Client: A tyrosine sits among the glutamates on one helix of my target, a RelE family toxin from Chitinophagaceae. How does my nanobody meet it?

The target sequence is: MSYQVVFQSEAVIDTQTAFEWYEQQRSGLGYELIEEIEEALERLSRHPQHYSAPNQKYRKLRIKRFPYLIIFEIEDLKVIVIAVRRISQEPIH

The starting nanobody is: QVQLVESGGALVQPGGSLRLSCAASGFTSTNLLMRWYRQAPGKEREWVAGMLLIDGTTSYEDSVKGRFTISRDDARNTVYLQMNSLKPEDTAVYYCNVRGRRNYWGQGTQVTVSS

Predicted complex (target, then binder):
């Protein structure tokens, strides 16, 4: 059984923004980020309920190598990617 | 499984144009990248252009910027590489590439730019 992955518009913008930022740091690095996101999405498409969210509607998955989370929810046979967000190391005031 | 078939390679004169096609099947909603690579005789395979499939964002290697355009036709599951102002240095076998669980390549299409 495989879930269909769907990006909400905010998650599309998040992904594009992250890609472009890493491409500005080093040509090709943005593609490496997207490859790690693809690998994470492959895992989500097969076993999305592995990532529990008992008190919240949406779930989180940390991708490899990069400080980013995929924020998603499950709806029927779909994984809805709500956001792709950088993990903050500093408090937000 | 993803299957990719390139076509459209030909012999063309310098300054000419070609459009390459990559017919794809087996795409899933987790495939986010489509890329074109090329390999000239005696050289390593090099990246040429790429597209983010979720929004169509494109990027290009410096030597082809302004001359090559990557695009897609979702109805036909086909990605294109429009190549204009072709130079002898563009002579290579061109490959389309999709990465998912495995790195998927087509068999390539030969582009030759010569008088």
């Amino acid at each position: 059984m495989s879930y269909q992955v769907v990006f909400q518009s905010e998650a599309v913008i998040d992904t594009q923004t992250a890609f472009e930022w890493y491409e500005q740091q080093r040509s090709g690095l943005g593609y490496e980020l997207i490859e790690e996101i693809e690998e994470a999405l492959e895992r989500l498409s097969r076993h999305p309920q592995h990532y529990s969210a008992p008190n919240q509607k949406y779930r989180k998955l940390r991708i490899k190598r990069f400080p980013y989370l995929i924020i998603f929810e499950i709806e029927d046979l779909k994984v809805i990617v709500i956001a792709v967000r950088r993990i903050s190391q500093e408090p937000i005031h | 499984q993803v299957q990719l078939v390139e076509s459209g390679g030909a012999l063309v004169q310098p300054g000419g144009s070609l459009r390459l096609s990559c017919a794809a099947s087996g795409f899933t909603s987790t495939n986010l990248l489509m890329r074109w690579y090329r390999q000239a005789p005696g050289k390593e395979r090099e990246w040429v252009a790429g597209m983010l499939l979720i929004d169509g964002t494109t990027s290009y290697e410096d030597s082809v910027k302004g001359r090559f355009t990557i695009s897609r036709d979702d109805a036909r599951n086909t990605v294109y590489l429009q190549m204009n102002s072709l130079k002898p240095e563009d002579t290579a076998v061109y490959y389309c590439n999709v990465r998912g669980r495995r790195n998927y390549w087509g068999q390539g299409t030969q582009v030759t730019v010569s008088s």

Consultant: Every structure and effect here is computed by prediction, with nothing measured. Numbering runs sequentially along each chain, without an antibody scheme. That tyrosine, target Tyr31, touches binder Leu33, Arg35, Trp47 and Ser59. Nearby, binder Leu32 rests among target Phe7, Ile34, Ile37 and Leu41.

Client: Each design edits the binder's parent sequence, the best so far. What about aspartate 55 to serine, in CDR2?

Consultant: It is predicted to bind far better, and becomes the parent sequence. Asp55 lies against target Val12, whereas serine meets Gln16. Removing a charge from beside a hydrophobic side chain plausibly helps.

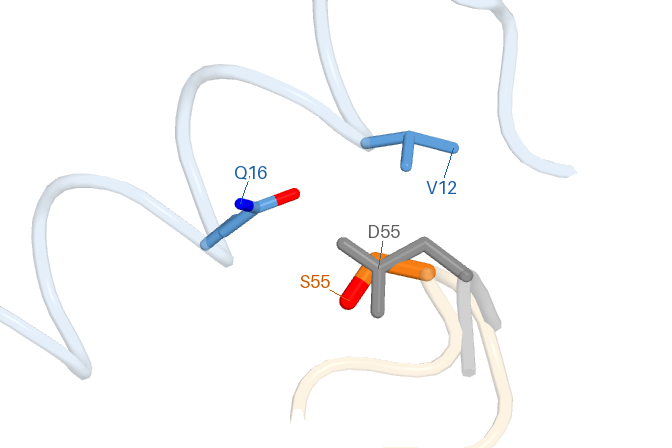
Aspartate 55 to serine near Val12 and Gln16, with the old side chain gray, the new one orange and target residues blue. In every panel, a dashed line is a polar contact in that particular model; the text counts only contacts that most of the models share.

Client: Leucine 33 to alanine in CDR1, with threonine 57 to serine in CDR2?

Consultant: The pair is predicted to be deleterious, so it is dropped. Alanine keeps target Tyr31 but loses Ile34. Serine retains the hydrogen bond to target Gln16 but, lacking threonine's methyl, gives up packing against Gln16 and Phe19. Either loss could matter.

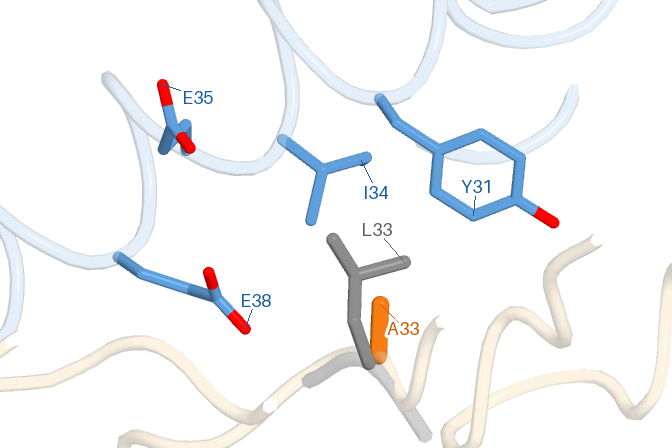
Leucine 33 to alanine beside target Tyr31, Ile34 and Glu38.

Client: Leucine 33 to alanine again, with arginine 99 to glycine in CDR3?

Consultant: This is predicted to be advantageous, and both edits enter the parent sequence. Ala33 again loses target Ile34, and Gly99 forfeits a salt bridge to Glu35. Binder Arg35, however, switches from target Glu35 to Glu38 and hydrogen bonds to the Tyr31 backbone. Smaller neighbors may let it settle there, though neither edit earns the credit alone.

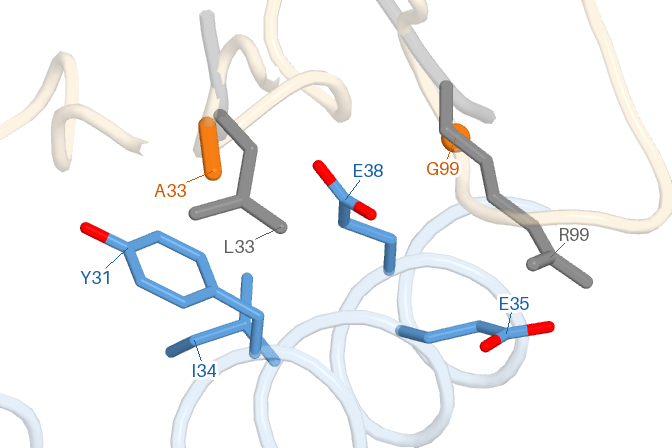
Leucine 33 to alanine and arginine 99 to glycine, with target Tyr31, Glu35 and Glu38.

Client: Serine 29 to leucine, in CDR1?

Consultant: That is expected to be a weaker binder. Ser29 hydrogen bonds to the backbone of target Val5, on a strand. Leucine touches Gln4 and Val5 but has no hydroxyl, which probably explains the cost.

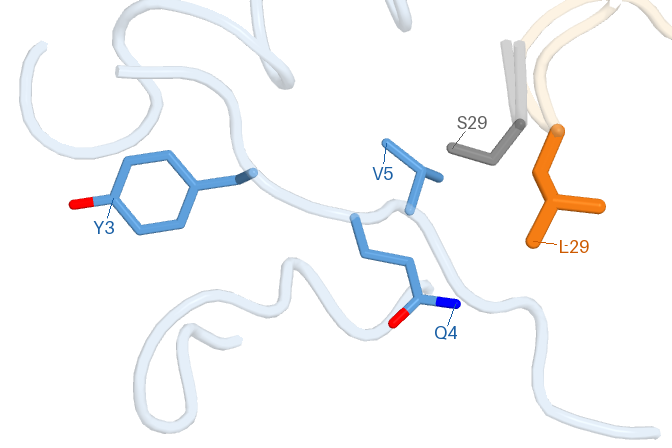
Serine 29 to leucine beside target Gln4 and Val5.

Client: Leucine 52 to glutamine, in CDR2?

Consultant: The edit is predicted to be neutral and is not kept. Leucine contacts target Phe19 and Ile34. Glutamine keeps Phe19 and trades Ile34 for a hydrogen bond to Gln16, apparently an even exchange.

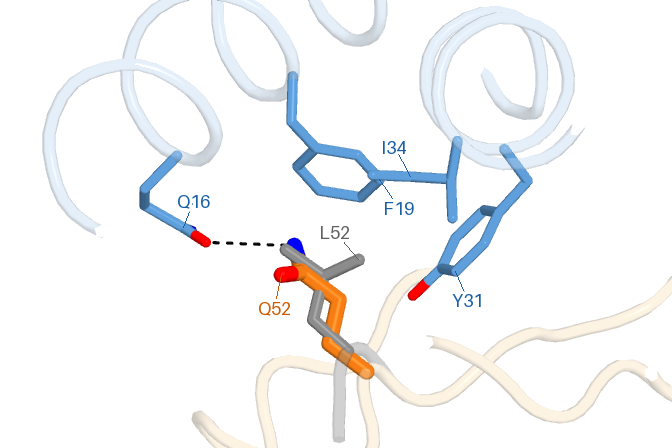
Leucine 52 to glutamine among target Gln16, Phe19 and Ile34.

Client: Threonine 30 to lysine in CDR1, plus serine 59 to phenylalanine in CDR2?

Consultant: Together they are predicted to be severely damaging. Lysine replaces a hydrogen bond to target Glu42 with a salt bridge, which looks reasonable. Phenylalanine reaches target Phe19 but loses serine's hydrogen bonds to Glu23 and Tyr31, and binder Arg35 loses its bonds to Tyr31 and Glu38. That disruption may outweigh the new packing.

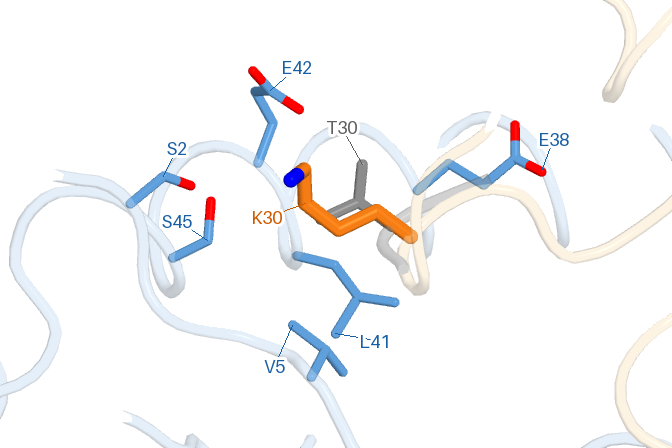
Threonine 30 to lysine near target Leu41, Glu42 and Ser45.

Client: Alanine 33 to tyrosine, with leucine 52 to proline?

Consultant: This design is predicted to bind much worse. Tyr33 reaches beyond target Tyr31 to Phe19 and Ile34, the residues Leu52 covers in the parent, while proline makes no lasting contact. Binder Arg35 loses its bond to the Tyr31 backbone. Crowding or a proline-distorted CDR2 could be responsible.

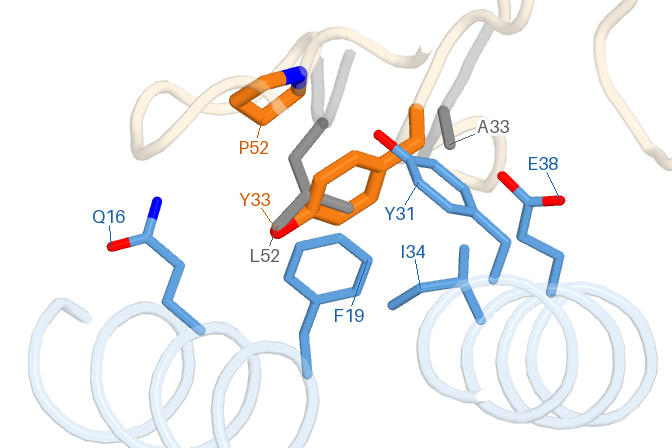
Alanine 33 to tyrosine and leucine 52 to proline, near target Phe19, Tyr31 and Ile34.

Client: Leucine 52 to tryptophan, and serine 59 to glycine?

Consultant: The combination is predicted to be deleterious. Tryptophan leaves target Phe19 and Ile34 for Thr15 and Gln16, perhaps being too large for leucine's place. Glycine cannot make serine's hydrogen bonds to target Glu23 and Tyr31.

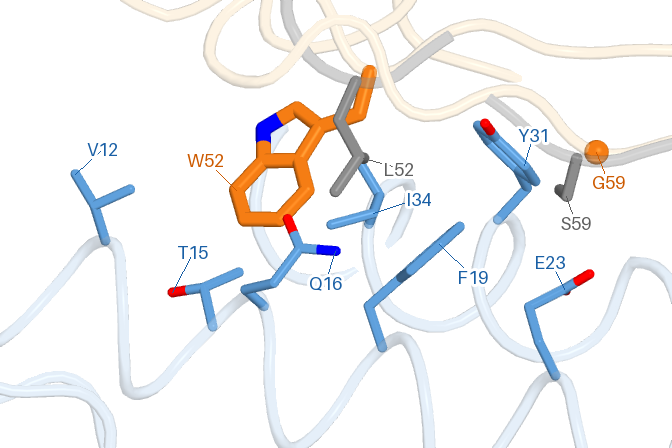
Leucine 52 to tryptophan and serine 59 to glycine, with target Thr15, Gln16, Glu23 and Tyr31.

Client: Arginine 35 to asparagine in CDR1, with arginine 102 to leucine in CDR3?

Consultant: That is expected to be a far weaker binder. Asn35 touches target Tyr31 but loses arginine's bonds to its backbone and to Glu38. Leu102 abandons salt bridges to target Glu35, Glu36 and Glu39. Both edits remove positive charge facing an acidic helix, the likely cause.

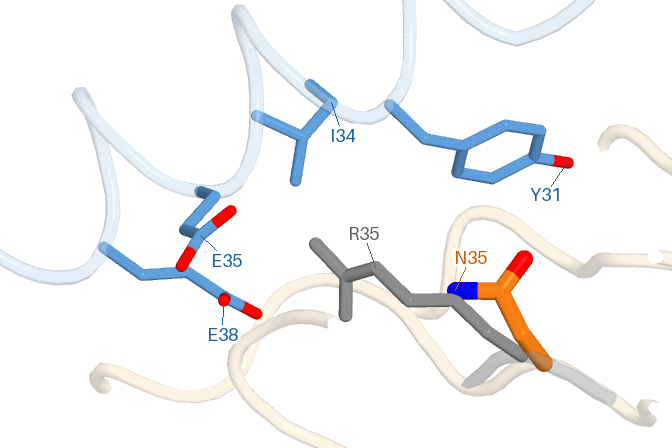
Arginine 35 to asparagine beside target Tyr31, Glu35 and Glu38.

Client: Leucine 52 to valine?

Consultant: Valine is predicted to be tolerated, without gain, so leucine stays. It keeps target Phe19 and touches Tyr31 instead of Ile34, suggesting that a smaller hydrophobic side chain fits comparably.

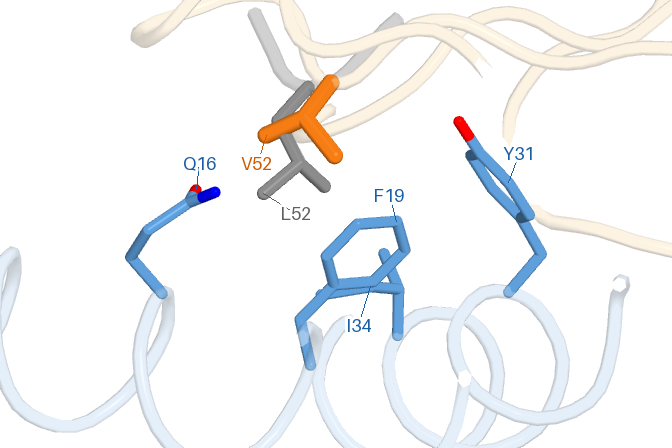
Leucine 52 to valine among target Phe19, Tyr31 and Ile34.

Client: Alanine 33 to valine, with glycine 99 to arginine?

Consultant: These are predicted to bind worse. Valine adds contact with target Ile34, and arginine regains its salt bridge to Glu35. Yet position 33 loses its backbone bond to target Glu38, and binder Arg35 swings back to Glu35. The arrangement around Arg35 seems to matter more than these local gains.

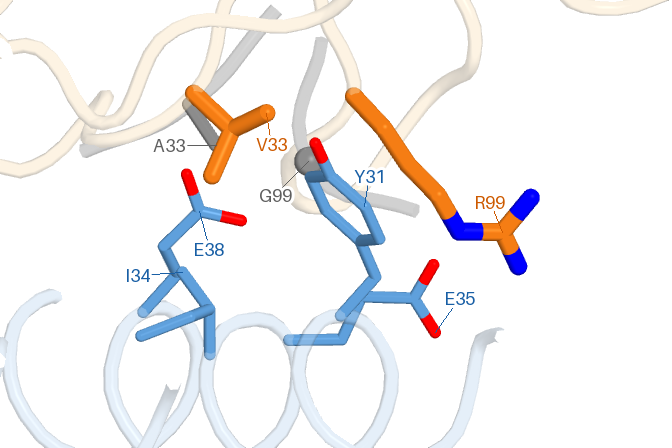
Alanine 33 to valine and glycine 99 to arginine, with target Ile34, Glu35 and Glu38.

Client: Threonine 28 to serine in CDR1, and leucine 52 to phenylalanine?

Consultant: The pair is predicted to be damaging. Position 28 only grazes target Glu42 either way. Phe52 keeps target Ile34 but leaves Phe19 for Thr15 and Gln16. The shift resembles tryptophan's and hints that rings fit poorly, though neither is tested alone.

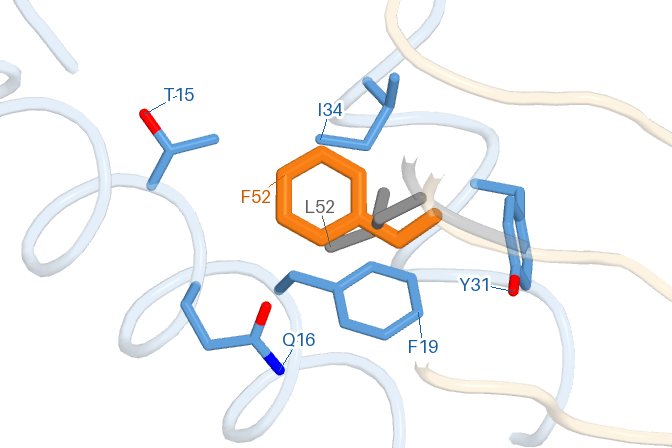
Leucine 52 to phenylalanine near target Thr15, Gln16, Phe19 and Ile34.

Client: Isoleucine 54 to threonine and serine 55 to valine, both in CDR2?

Consultant: They are predicted to be neutral and are not carried forward. Thr54 loses contact with target Thr15, and Val55 loses serine's hydrogen bond to Gln16. The contacts do not explain why this costs so little.

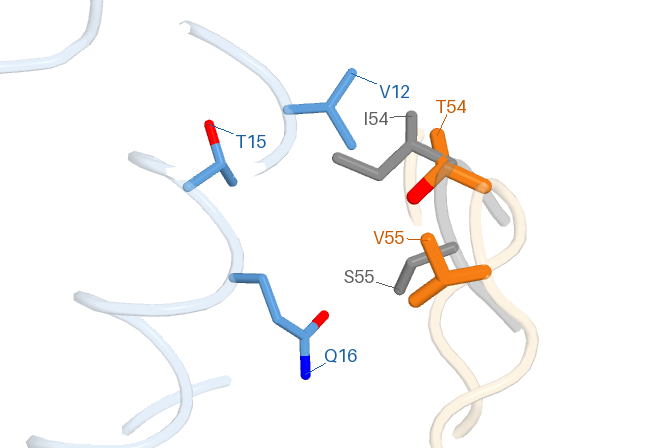
Isoleucine 54 to threonine and serine 55 to valine, beside target Val12, Thr15 and Gln16.

Client: Alanine 33 to valine, with arginine 102 to serine?

Consultant: This design is predicted to be strongly deleterious. Valine again reaches target Ile34, while binder Arg35 again trades Glu38 for Glu35. Serine loses Arg102's salt bridges along the acidic helix, which probably adds to the harm.

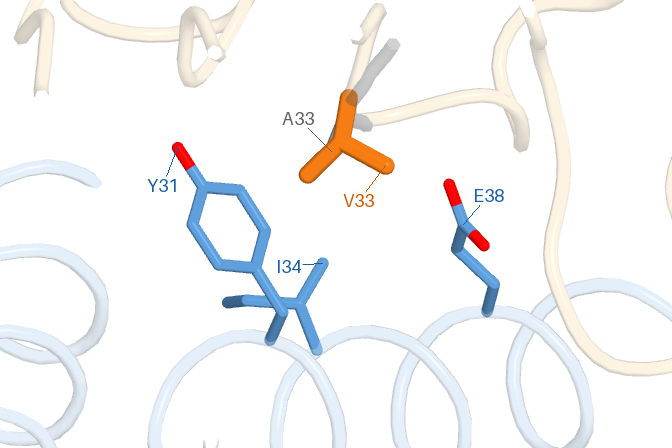
Alanine 33 to valine beside target Tyr31, Ile34 and Glu38.

Client: Threonine 30 to tyrosine?

Consultant: It is predicted to bind about as well, so threonine remains. The ring adds contact with target Val5 and Ser45 but loses the hydrogen bond to Glu42. There appears to be room here, with no net reward for filling it.

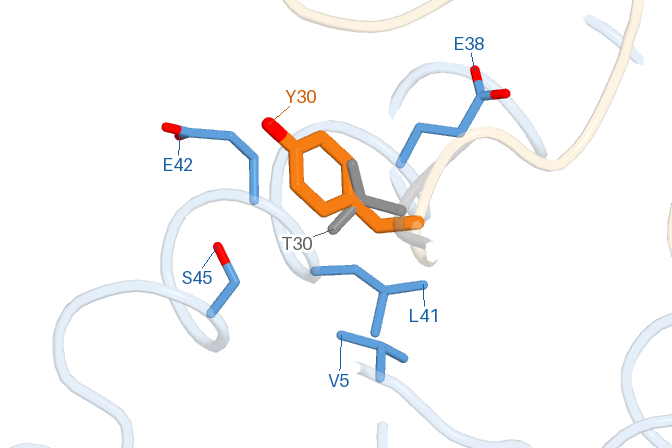
Threonine 30 to tyrosine near target Val5, Glu42 and Ser45.

Client: Serine 29 to aspartate, with glycine 50 to asparagine in CDR2?

Consultant: That is expected to be a much weaker binder. Aspartate, like leucine, loses the bond to the target's Val5 backbone. Asn50 presses against target Tyr31, and the backbone bonds from binder positions 50 and 51 to that tyrosine disappear. Glycine may be what allows so close an approach.

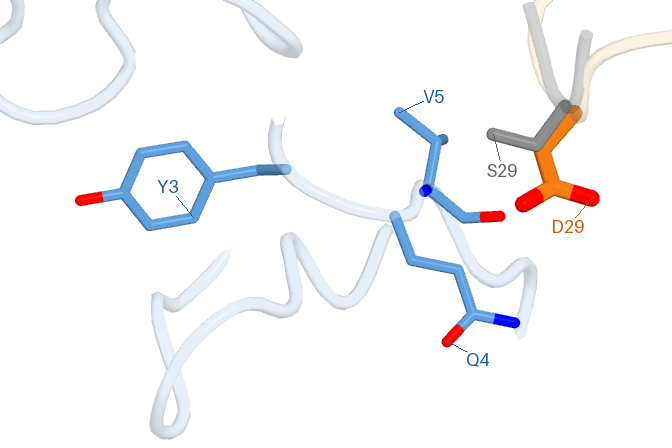
Serine 29 to aspartate beside target Gln4 and Val5.

Client: Alanine 33 to phenylalanine, with leucine 52 to aspartate?

Consultant: The pair is predicted to be highly damaging. The complex cannot be placed reliably, so the new contacts are unknown. A ring crowding target Tyr31, or a charge replacing leucine beside Phe19 and Ile34, could each be unfavorable.

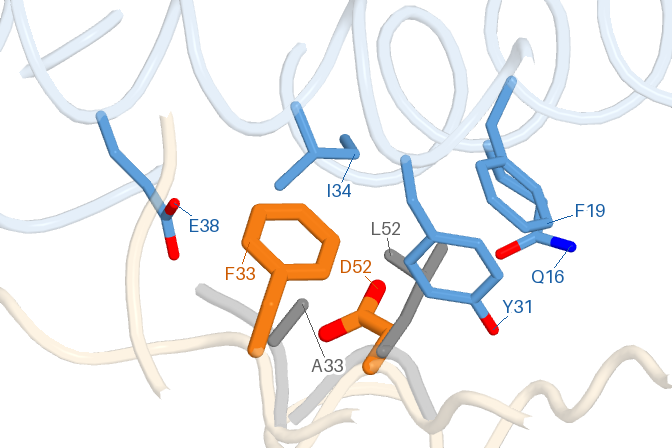
Alanine 33 to phenylalanine and leucine 52 to aspartate, laid onto the parent's pose near target Phe19, Tyr31 and Ile34.

Client: Glycine 100 to serine, in CDR3?

Consultant: Serine is predicted to bind worse. Glycine only skims target Glu35 and Glu38, while serine touches Glu39. That contact does not explain the decline, but the loop may need glycine's flexibility.

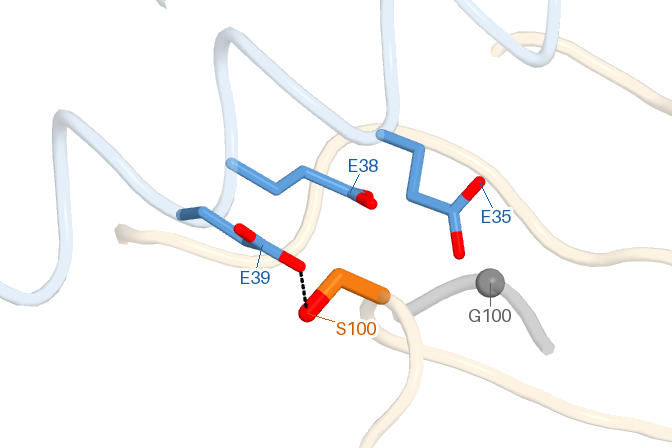
Glycine 100 to serine near target Glu35, Glu38 and Glu39.

Client: Serine 55 to threonine, with asparagine 103 to glycine in CDR3?

Consultant: This design is predicted to be beneficial, and both edits are kept. Threonine preserves the hydrogen bond to target Gln16 and adds packing against it, while framework Asp62 gains a bond to target Ser27. Position 103 has no consistent contact before or after, but could influence loop shape, so the credit remains undivided.

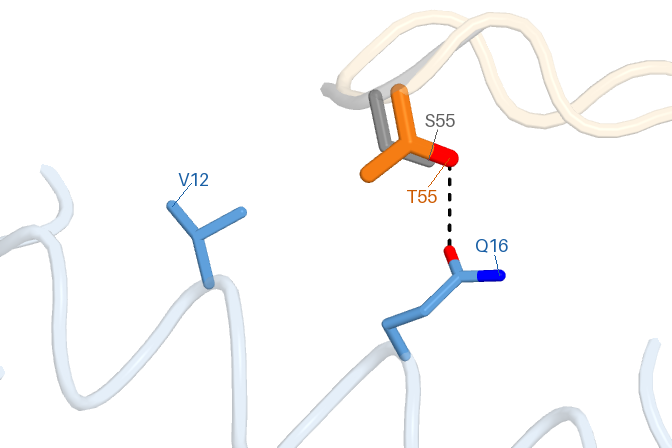
Serine 55 to threonine beside target Val12 and Gln16.

Client: Which design is best overall?

Consultant: That last one, carrying Ala33, Thr55, Gly99 and Gly103. It is predicted to bind far better than the start, with a confidently modelled interface.

Its sequence is: QVQLVESGGALVQPGGSLRLSCAASGFTSTNLAMRWYRQAPGKEREWVAGMLLITGTTSYEDSVKGRFTISRDDARNTVYLQMNSLKPEDTAVYYCNVGGRRGYWGQGTQVTVSS

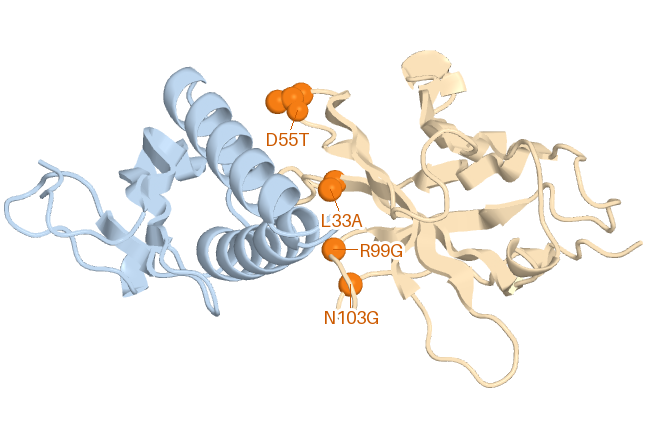
The final complex, target pale blue and binder pale orange, with side chains that differ from the start as orange spheres.

Client: What does this target want from a binder?

Consultant: The predictions favor positive charge facing its acidic helix, with binder Arg35 at Glu38 and Arg102 at Glu35, Glu36 and Glu39. They favor small residues around target Tyr31, namely binder Ala33, Gly50 and Ser59, and glycines at binder positions 99 and 100. Binder Leu32 covers the hydrophobic patch throughout the improvements, though it is never varied. Hydroxyls suit binder position 29, facing the Val5 backbone, and position 55, facing Gln16. Position 52 accepts leucine, valine or glutamine against target Phe19, and position 30 has room for tyrosine.

The predictions argue against aspartate at binder position 55 and against losing Ser29 or Gly100. On the evidence of paired edits only, they also disfavor rings at positions 33, 52 and 59, and removing Arg35 or Arg102.